# Designing a minibinder for a sigma factor domain protein

The starting design is a 66-residue minibinder with three helices. It is modelled with its first two helices against the target, an RNA polymerase sigma factor 70 region 4 type 2 domain-containing protein from Spirochaetia. All structures and binding effects described here are inferred by computation, not observed in experiments.

Target sequence: MEGRNMLQEIFQREAAGMIRFLQFRRGHSMEEAEDLVQEGFVALHAYIQSKKLEAVHGGLAWKFVLGKSRDHRKKKKLPVQSAQSDQLYSAASHTEASDGDSLEELHAAIQRALESLKPPADAILEMRIYEQLNAETIAAAVDLSIRQVNRHLEKARQVVAREMEAAGLDTEGWT

Starting binder: MKSLKDIYERLIRLTEEIIEALESGGVDPDEAKRLVAILQRYRRSKYYIEFVFGLDDEEERRRRRR

Binder helix 2 lays Tyr48, Ile49, Phe51 and Val52 across a largely hydrophobic target surface that includes Leu106, Ile110, Leu125, Ile129 and Val160. On helix 1, Leu4 sits against target Met164 and Leu169, while Leu11 meets Leu103. Both helices touch target Trp174, and helix 3 makes little contact.

Each step mutates the parent sequence, meaning the best binder so far. Residues numbered above 66 always belong to the target, and lower numbers belong to the binder unless stated otherwise.

## The contacts of helices 1 and 2

Step 1. What happens with Leu11 to Phe and Arg41 to Lys?

Result: Predicted binding is greatly reduced, and the parent sequence stays. Phe11 still touches target Leu103, but Lys41 gives up the arginine's packing against Ser93 and His107 for a salt bridge with Glu96. The binder shifts, and Arg10 leaves Leu103. Either the bulkier ring or the lost packing could be responsible.

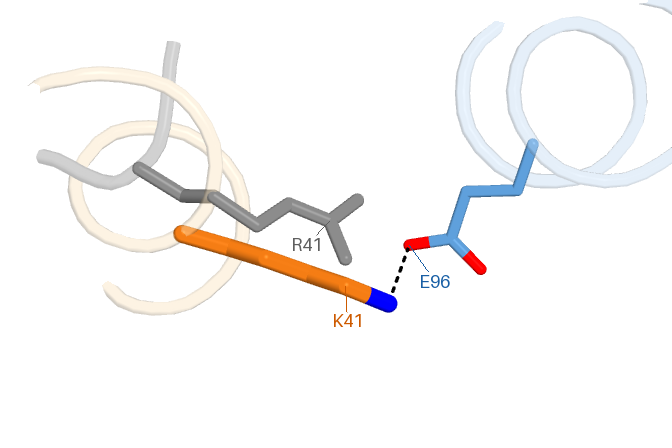
Arg41 to Lys near target Glu96, with the old binder laid onto the new pose, the old side chain gray, the new one orange and the target blue. Only one of the repeated predictions is pictured each time, with dashes for its possible hydrogen bonds; the discussion ignores those that don't recur across predictions.

Step 2. How does the design fare with Phe51 to Asn and Asp57 to Asn?

Result: It ranks worse and is dropped. Phe51 lies among target Leu125, Arg128, Ile129, Leu153, Ala156 and Arg157. Asn51 hydrogen-bonds to Arg128 and, through its backbone, Arg157, but packs only against Ile129. Those polar bonds probably cannot replace a buried ring. Loop position 57 loses just a glancing contact with Arg128.

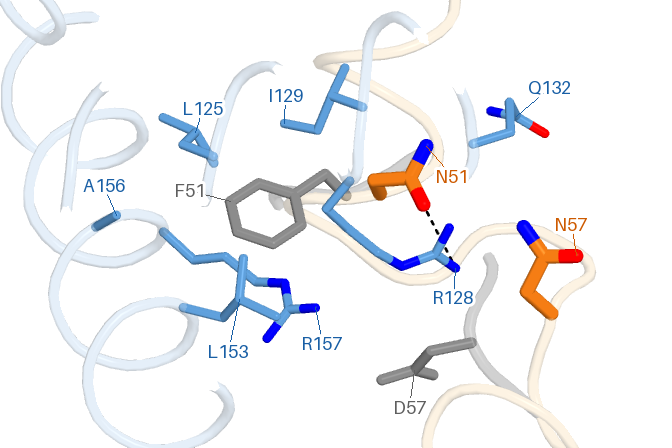
Phe51 to Asn and Asp57 to Asn, with target Leu125, Arg128, Ile129 and Arg157.

Step 3. What follows from Leu4 to Asn and Glu60 to Ser?

Result: The variant is a far poorer predicted binder and is discarded. It cannot be placed reliably on the target, so its contacts are unknown. In the parent sequence, Leu4 nestles against target Met164 and the loop from Leu169 to Thr171, while Glu60 on helix 3 hydrogen-bonds to Asn134. Loss of a hydrophobic anchor is a plausible cause.

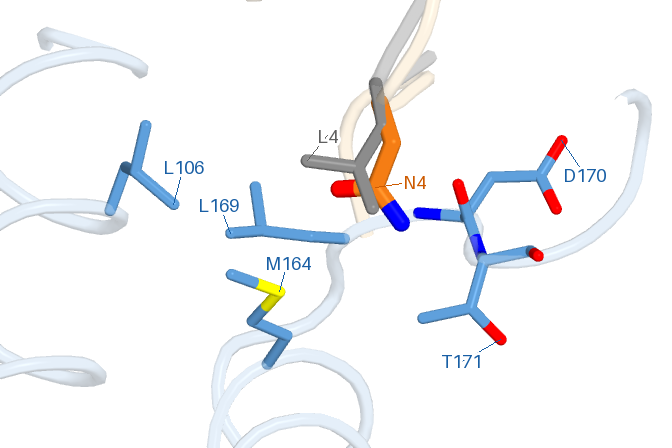
Leu4 to Asn, laid onto the earlier pose, with target Met164, Leu169 and Thr171.

Step 4. What do Lys5 to Glu and Ser45 to Asp do?

Result: Predicted binding is improved, and this variant becomes the parent sequence. On helix 2, Asp45 keeps the serine's hydrogen bond to target His107 and adds packing against His107 and Ile110. Glu5 touches Trp174 as the lysine does, while Leu4 loses Met164. The fuller contact at position 45 may help, though the charge reversal at position 5 could also contribute.

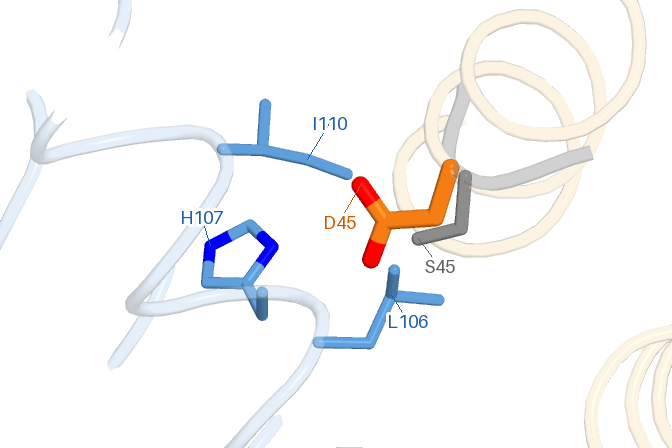
Ser45 to Asp, with target Leu106, His107 and Ile110.

## The hydrophobic face and its surroundings

Step 5. How do Ile49 to Phe and Glu58 to Asn affect the design?

Result: They are predicted to weaken binding, so neither is kept. Phe49 retains target Leu106 and Trp174 and reaches Met164, but neighbouring Tyr48 loses Val160, and Phe51 loses its backbone hydrogen bond to Arg157. On helix 3, position 58 trades a salt bridge with Arg128 for a hydrogen bond to Gln132. The larger ring may unsettle its neighbours.

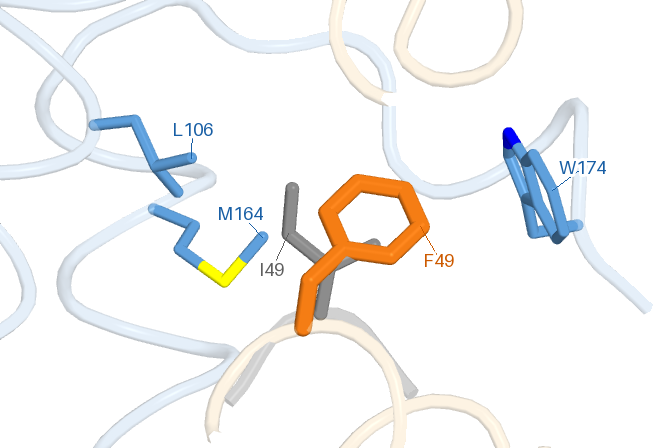
Ile49 to Phe, with target Leu106, Met164 and Trp174.

Step 6. What comes of Tyr48 to Arg and Phe53 to Tyr?

Result: The pair ranks far worse and is set aside. Arg48 hydrogen-bonds to target His107 but gives up the tyrosine's contacts with Leu114, Leu125 and Val160, a nonpolar patch that probably suits a ring better than a charge. Tyr53 keeps Thr171 and Trp174 and adds a hydrogen bond to the Asp170 backbone. The binder moves, and Lys2 loses its links to Glu105 and Asp170.

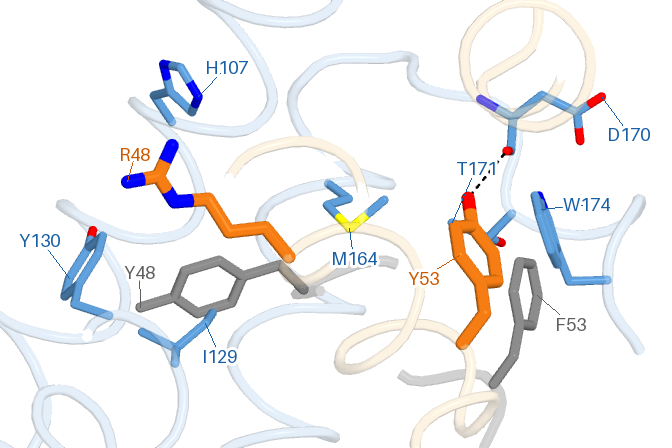
Tyr48 to Arg and Phe53 to Tyr, with target His107, Ile129, Asp170 and Trp174.

Step 7. What is the effect of Glu5 to Thr and Glu58 to Met?

Result: Predicted binding is essentially unchanged, and the parent sequence stands. Thr5 still rests on target Trp174. Met58 loses the salt bridge to Arg128 and finds no lasting partner, which suggests that this bridge contributes little.

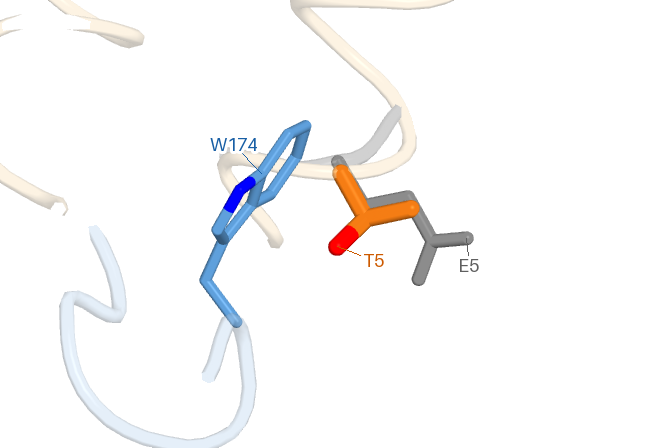
Glu5 to Thr beside target Trp174.

Step 8. What happens with Tyr47 to Met and Phe51 to Arg?

Result: The variant is far inferior by the score and is rejected. Arg51 holds on to target Ile129 but loses Leu125, Leu153 and Arg157. Also on helix 2, position 47 moves from Ile129 and Gln132 to Tyr130. A charged side chain seems ill suited to the hydrophobic site around position 51, particularly with target Arg128 and Arg157 nearby.

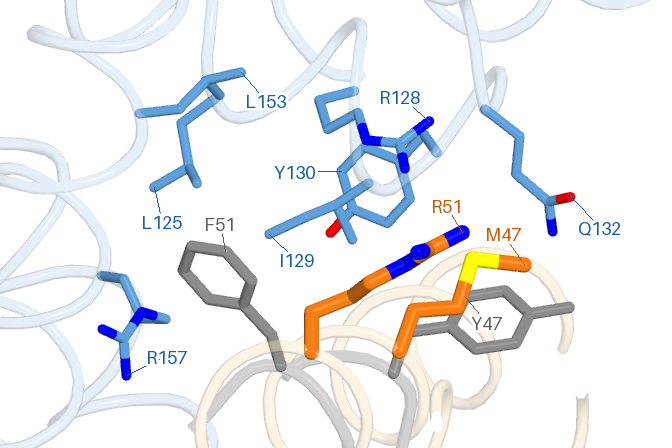
Phe51 to Arg and Tyr47 to Met, with target Leu125, Ile129, Tyr130 and Leu153.

Step 9. How does the design respond to Lys2 to Leu and Val52 to Leu?

Result: Predicted binding is reduced, and both mutations are dropped. In the N-terminal loop, Leu2 gains target Leu169 but loses the salt bridge to Glu105 and a backbone hydrogen bond with Gly168. Leu52 keeps Ala161 but exchanges Val160 and Met164 for Thr171. The lost polar links, or a poorer fit of the longer side chain at 52, could explain the decline.

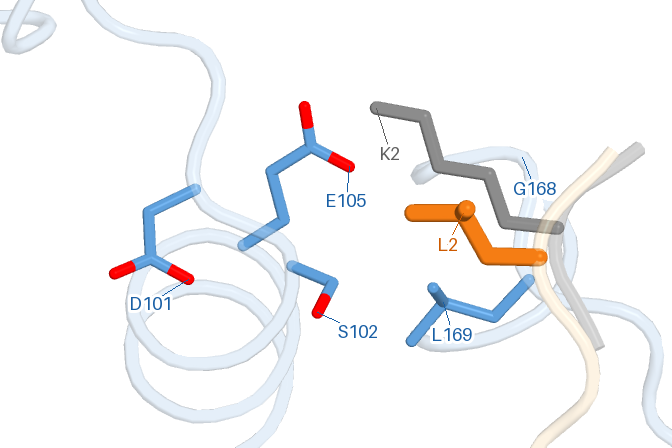
Lys2 to Leu, with target Ser102, Glu105, Gly168 and Leu169.

Step 10. What do Gln40 to His and Phe51 to Arg do together?

Result: They are predicted to weaken binding greatly and are not kept. On helix 2, His40 touches the target's Phe24, as the glutamine does. Arg51 lies against Ile129 and Gln132, again without Leu125, Leu153 or Arg157. Large losses alongside two different partner mutations point to Arg51, although it is never tested alone.

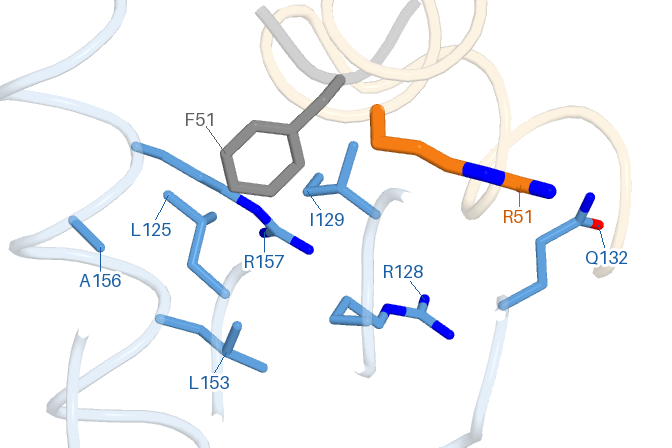
Phe51 to Arg, with target Leu125, Ile129, Gln132 and Leu153.

## The flanks and the chain ends

Step 11. What follows from Arg41 to Gln and Arg65 to Tyr?

Result: The variant ranks about the same, so the parent sequence is retained. Gln41 keeps target Tyr89 but loses His107 and a salt bridge to Glu104, and Asp45 also leaves His107. On helix 3, Tyr65 packs against the target's Arg13, Glu14 and Asn134 and hydrogen-bonds to that glutamate, whereas Arg65 only grazes Asn134. These changes may cancel, or each may matter little.

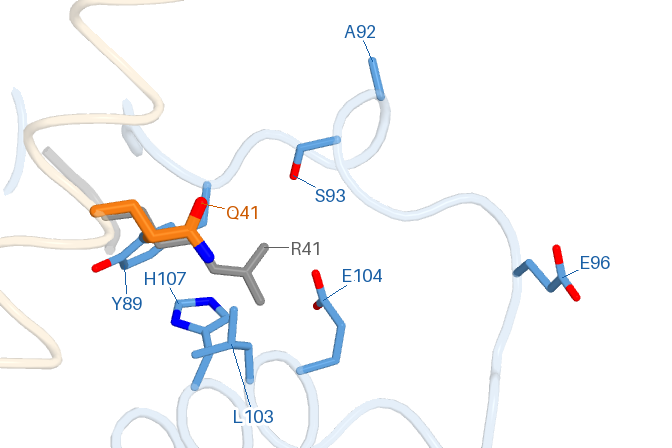
Arg41 to Gln, with target Tyr89, Glu104 and His107.

Step 12. How do Met1 to Phe and Tyr42 to Lys fare?

Result: They give a much poorer predicted binder, which is discarded. Position 1 leaves target Asp170 for Asp99, Leu103 and Trp174. On helix 2, Lys42 replaces the tyrosine's packing and hydrogen bond at Glu96 with a salt bridge. The binder repositions, with Lys2 losing Glu105 and Asp170 and Leu4 losing Leu169. The new contacts apparently fail to make up for the displaced N-terminus.

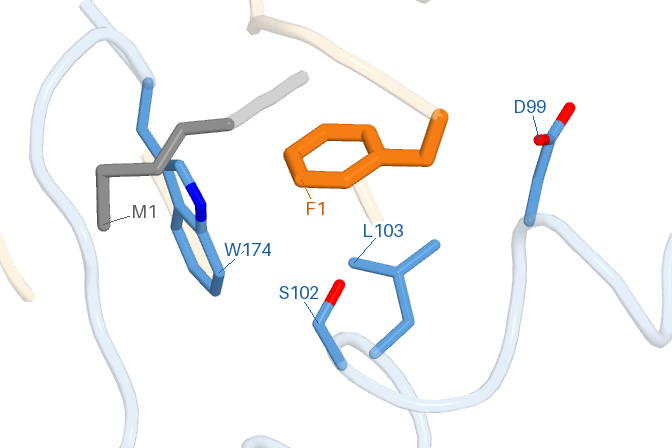
Met1 to Phe, with the old binder laid onto the new pose, near target Asp99, Leu103 and Trp174.

Step 13. What is the effect of Arg64 to Gln and Arg65 to Leu?

Result: Predicted binding is about the same, and the mutations are not adopted. The arginines only brush target Gln132 and Asn134, and their replacements make no consistent contact. This end of helix 3 appears to contribute little.

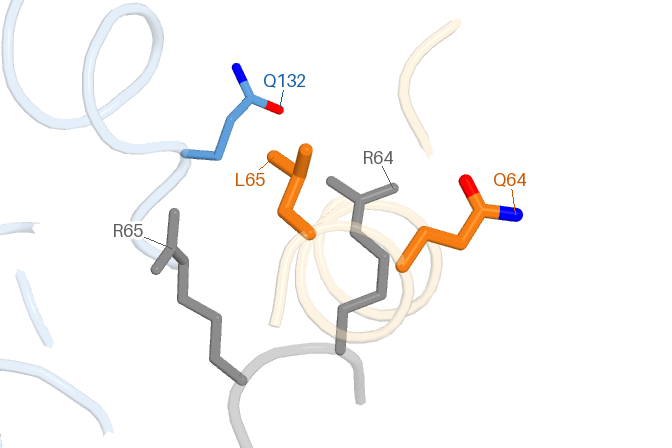
Arg64 to Gln and Arg65 to Leu, with the old binder laid onto the new pose, and target Gln132.

Step 14. What comes of Leu4 to His and Leu11 to Lys?

Result: The design ranks far worse and is dropped. No dependable bound arrangement emerges, so there are no new contacts to compare. Both mutations put polar groups where helix 1 meets target leucines, Leu169 for position 4 and Leu103 for position 11. Together with step 3, this suggests that position 4 needs a hydrophobic side chain.

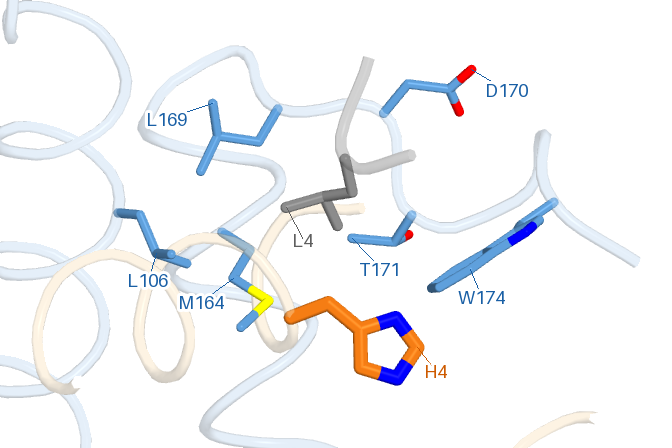
Leu4 to His, laid onto the earlier pose, with target Met164, Leu169 and Thr171.

## Helix 2 and the following loop

Step 15. What happens with Arg44 to Ala and Phe53 to Met?

Result: The pair is predicted to strengthen binding and joins the parent sequence. Arg44 contacts target Tyr89 and Tyr130 but lies close to the target's Arg25. Ala44 keeps only Tyr130 and removes that pairing of positive charges. Met53 preserves the contacts with Thr171 and Trp174. Elsewhere, Leu4 regains Met164, Asp45 trades His107 for Leu106, and Tyr48 loses Leu114 but hydrogen-bonds to Tyr130. Reduced repulsion and repacking may both help, and neither mutation can be credited alone.

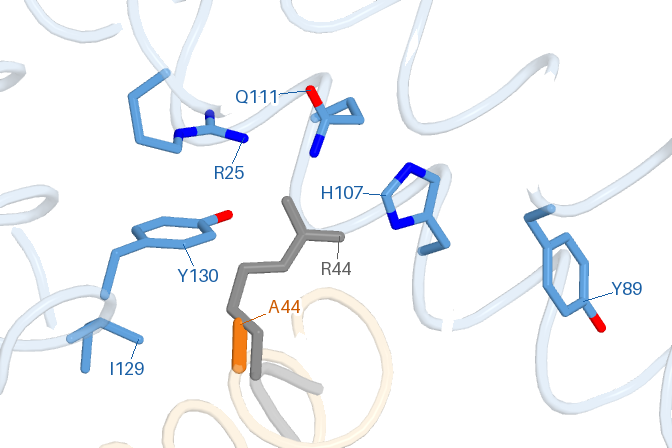
Arg44 to Ala, with target Arg25, Tyr89 and Tyr130.

Step 16. How does the design respond to Phe51 to Met and Leu55 to Gln?

Result: It is inferior by the score, and the parent sequence stays. Met51 touches target Leu125, Arg128 and Arg157 but loses Ile129 and Leu153. Loop position 55 leaves Trp174 for Arg157. The binder shifts, and Asp56 loses its salt bridge to Arg128. Hydrophobicity alone may not replace the ring's shape, though lost packing on Trp174 could matter as much.

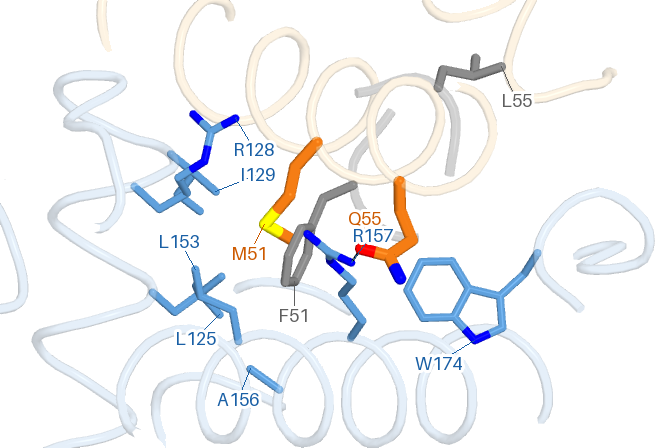
Phe51 to Met and Leu55 to Gln, with target Leu125, Ile129, Arg157 and Trp174.

## The whole interface

The best design comes from step 15 and carries Lys5 to Glu, Arg44 to Ala, Ser45 to Asp and Phe53 to Met. It ranks far better than the starting design, and its interface is predicted with confidence.

Final binder: MKSLEDIYERLIRLTEEIIEALESGGVDPDEAKRLVAILQRYRADKYYIEFVMGLDDEEERRRRRR

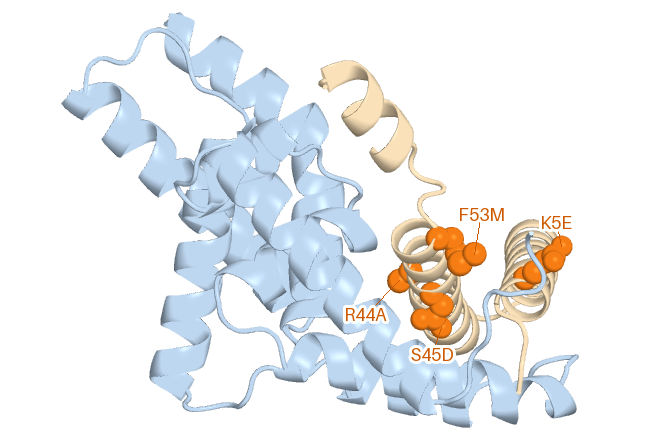
The final complex, with the target pale blue, the binder pale orange and side chains that differ from the start as orange spheres.

## What this target wants from a binder

The predictions favor a hydrophobic face on helix 2, with aromatic Tyr48 and Phe51 against target Leu125 and Ile129 and compact Ile49 and Val52 beside them. They also favor leucines at positions 4 and 11, and an N-terminal backbone that hydrogen-bonds to the target loop at Gly168 and Asp170. Tyr8, Met53 and Leu55 supply nonpolar cover for target Trp174.

Because the mutations come in pairs, individual preferences remain inferences. The best combination has a small, neutral residue at 44, near the target's Arg25, and aspartate at 45. Position 5 and the end of helix 3 appear tolerant. The predictions argue against polar or charged replacements at 4, 48 and 51, extra bulk at 11, 49 and 52, and new hydrogen bonds or salt bridges gained at the expense of hydrophobic packing.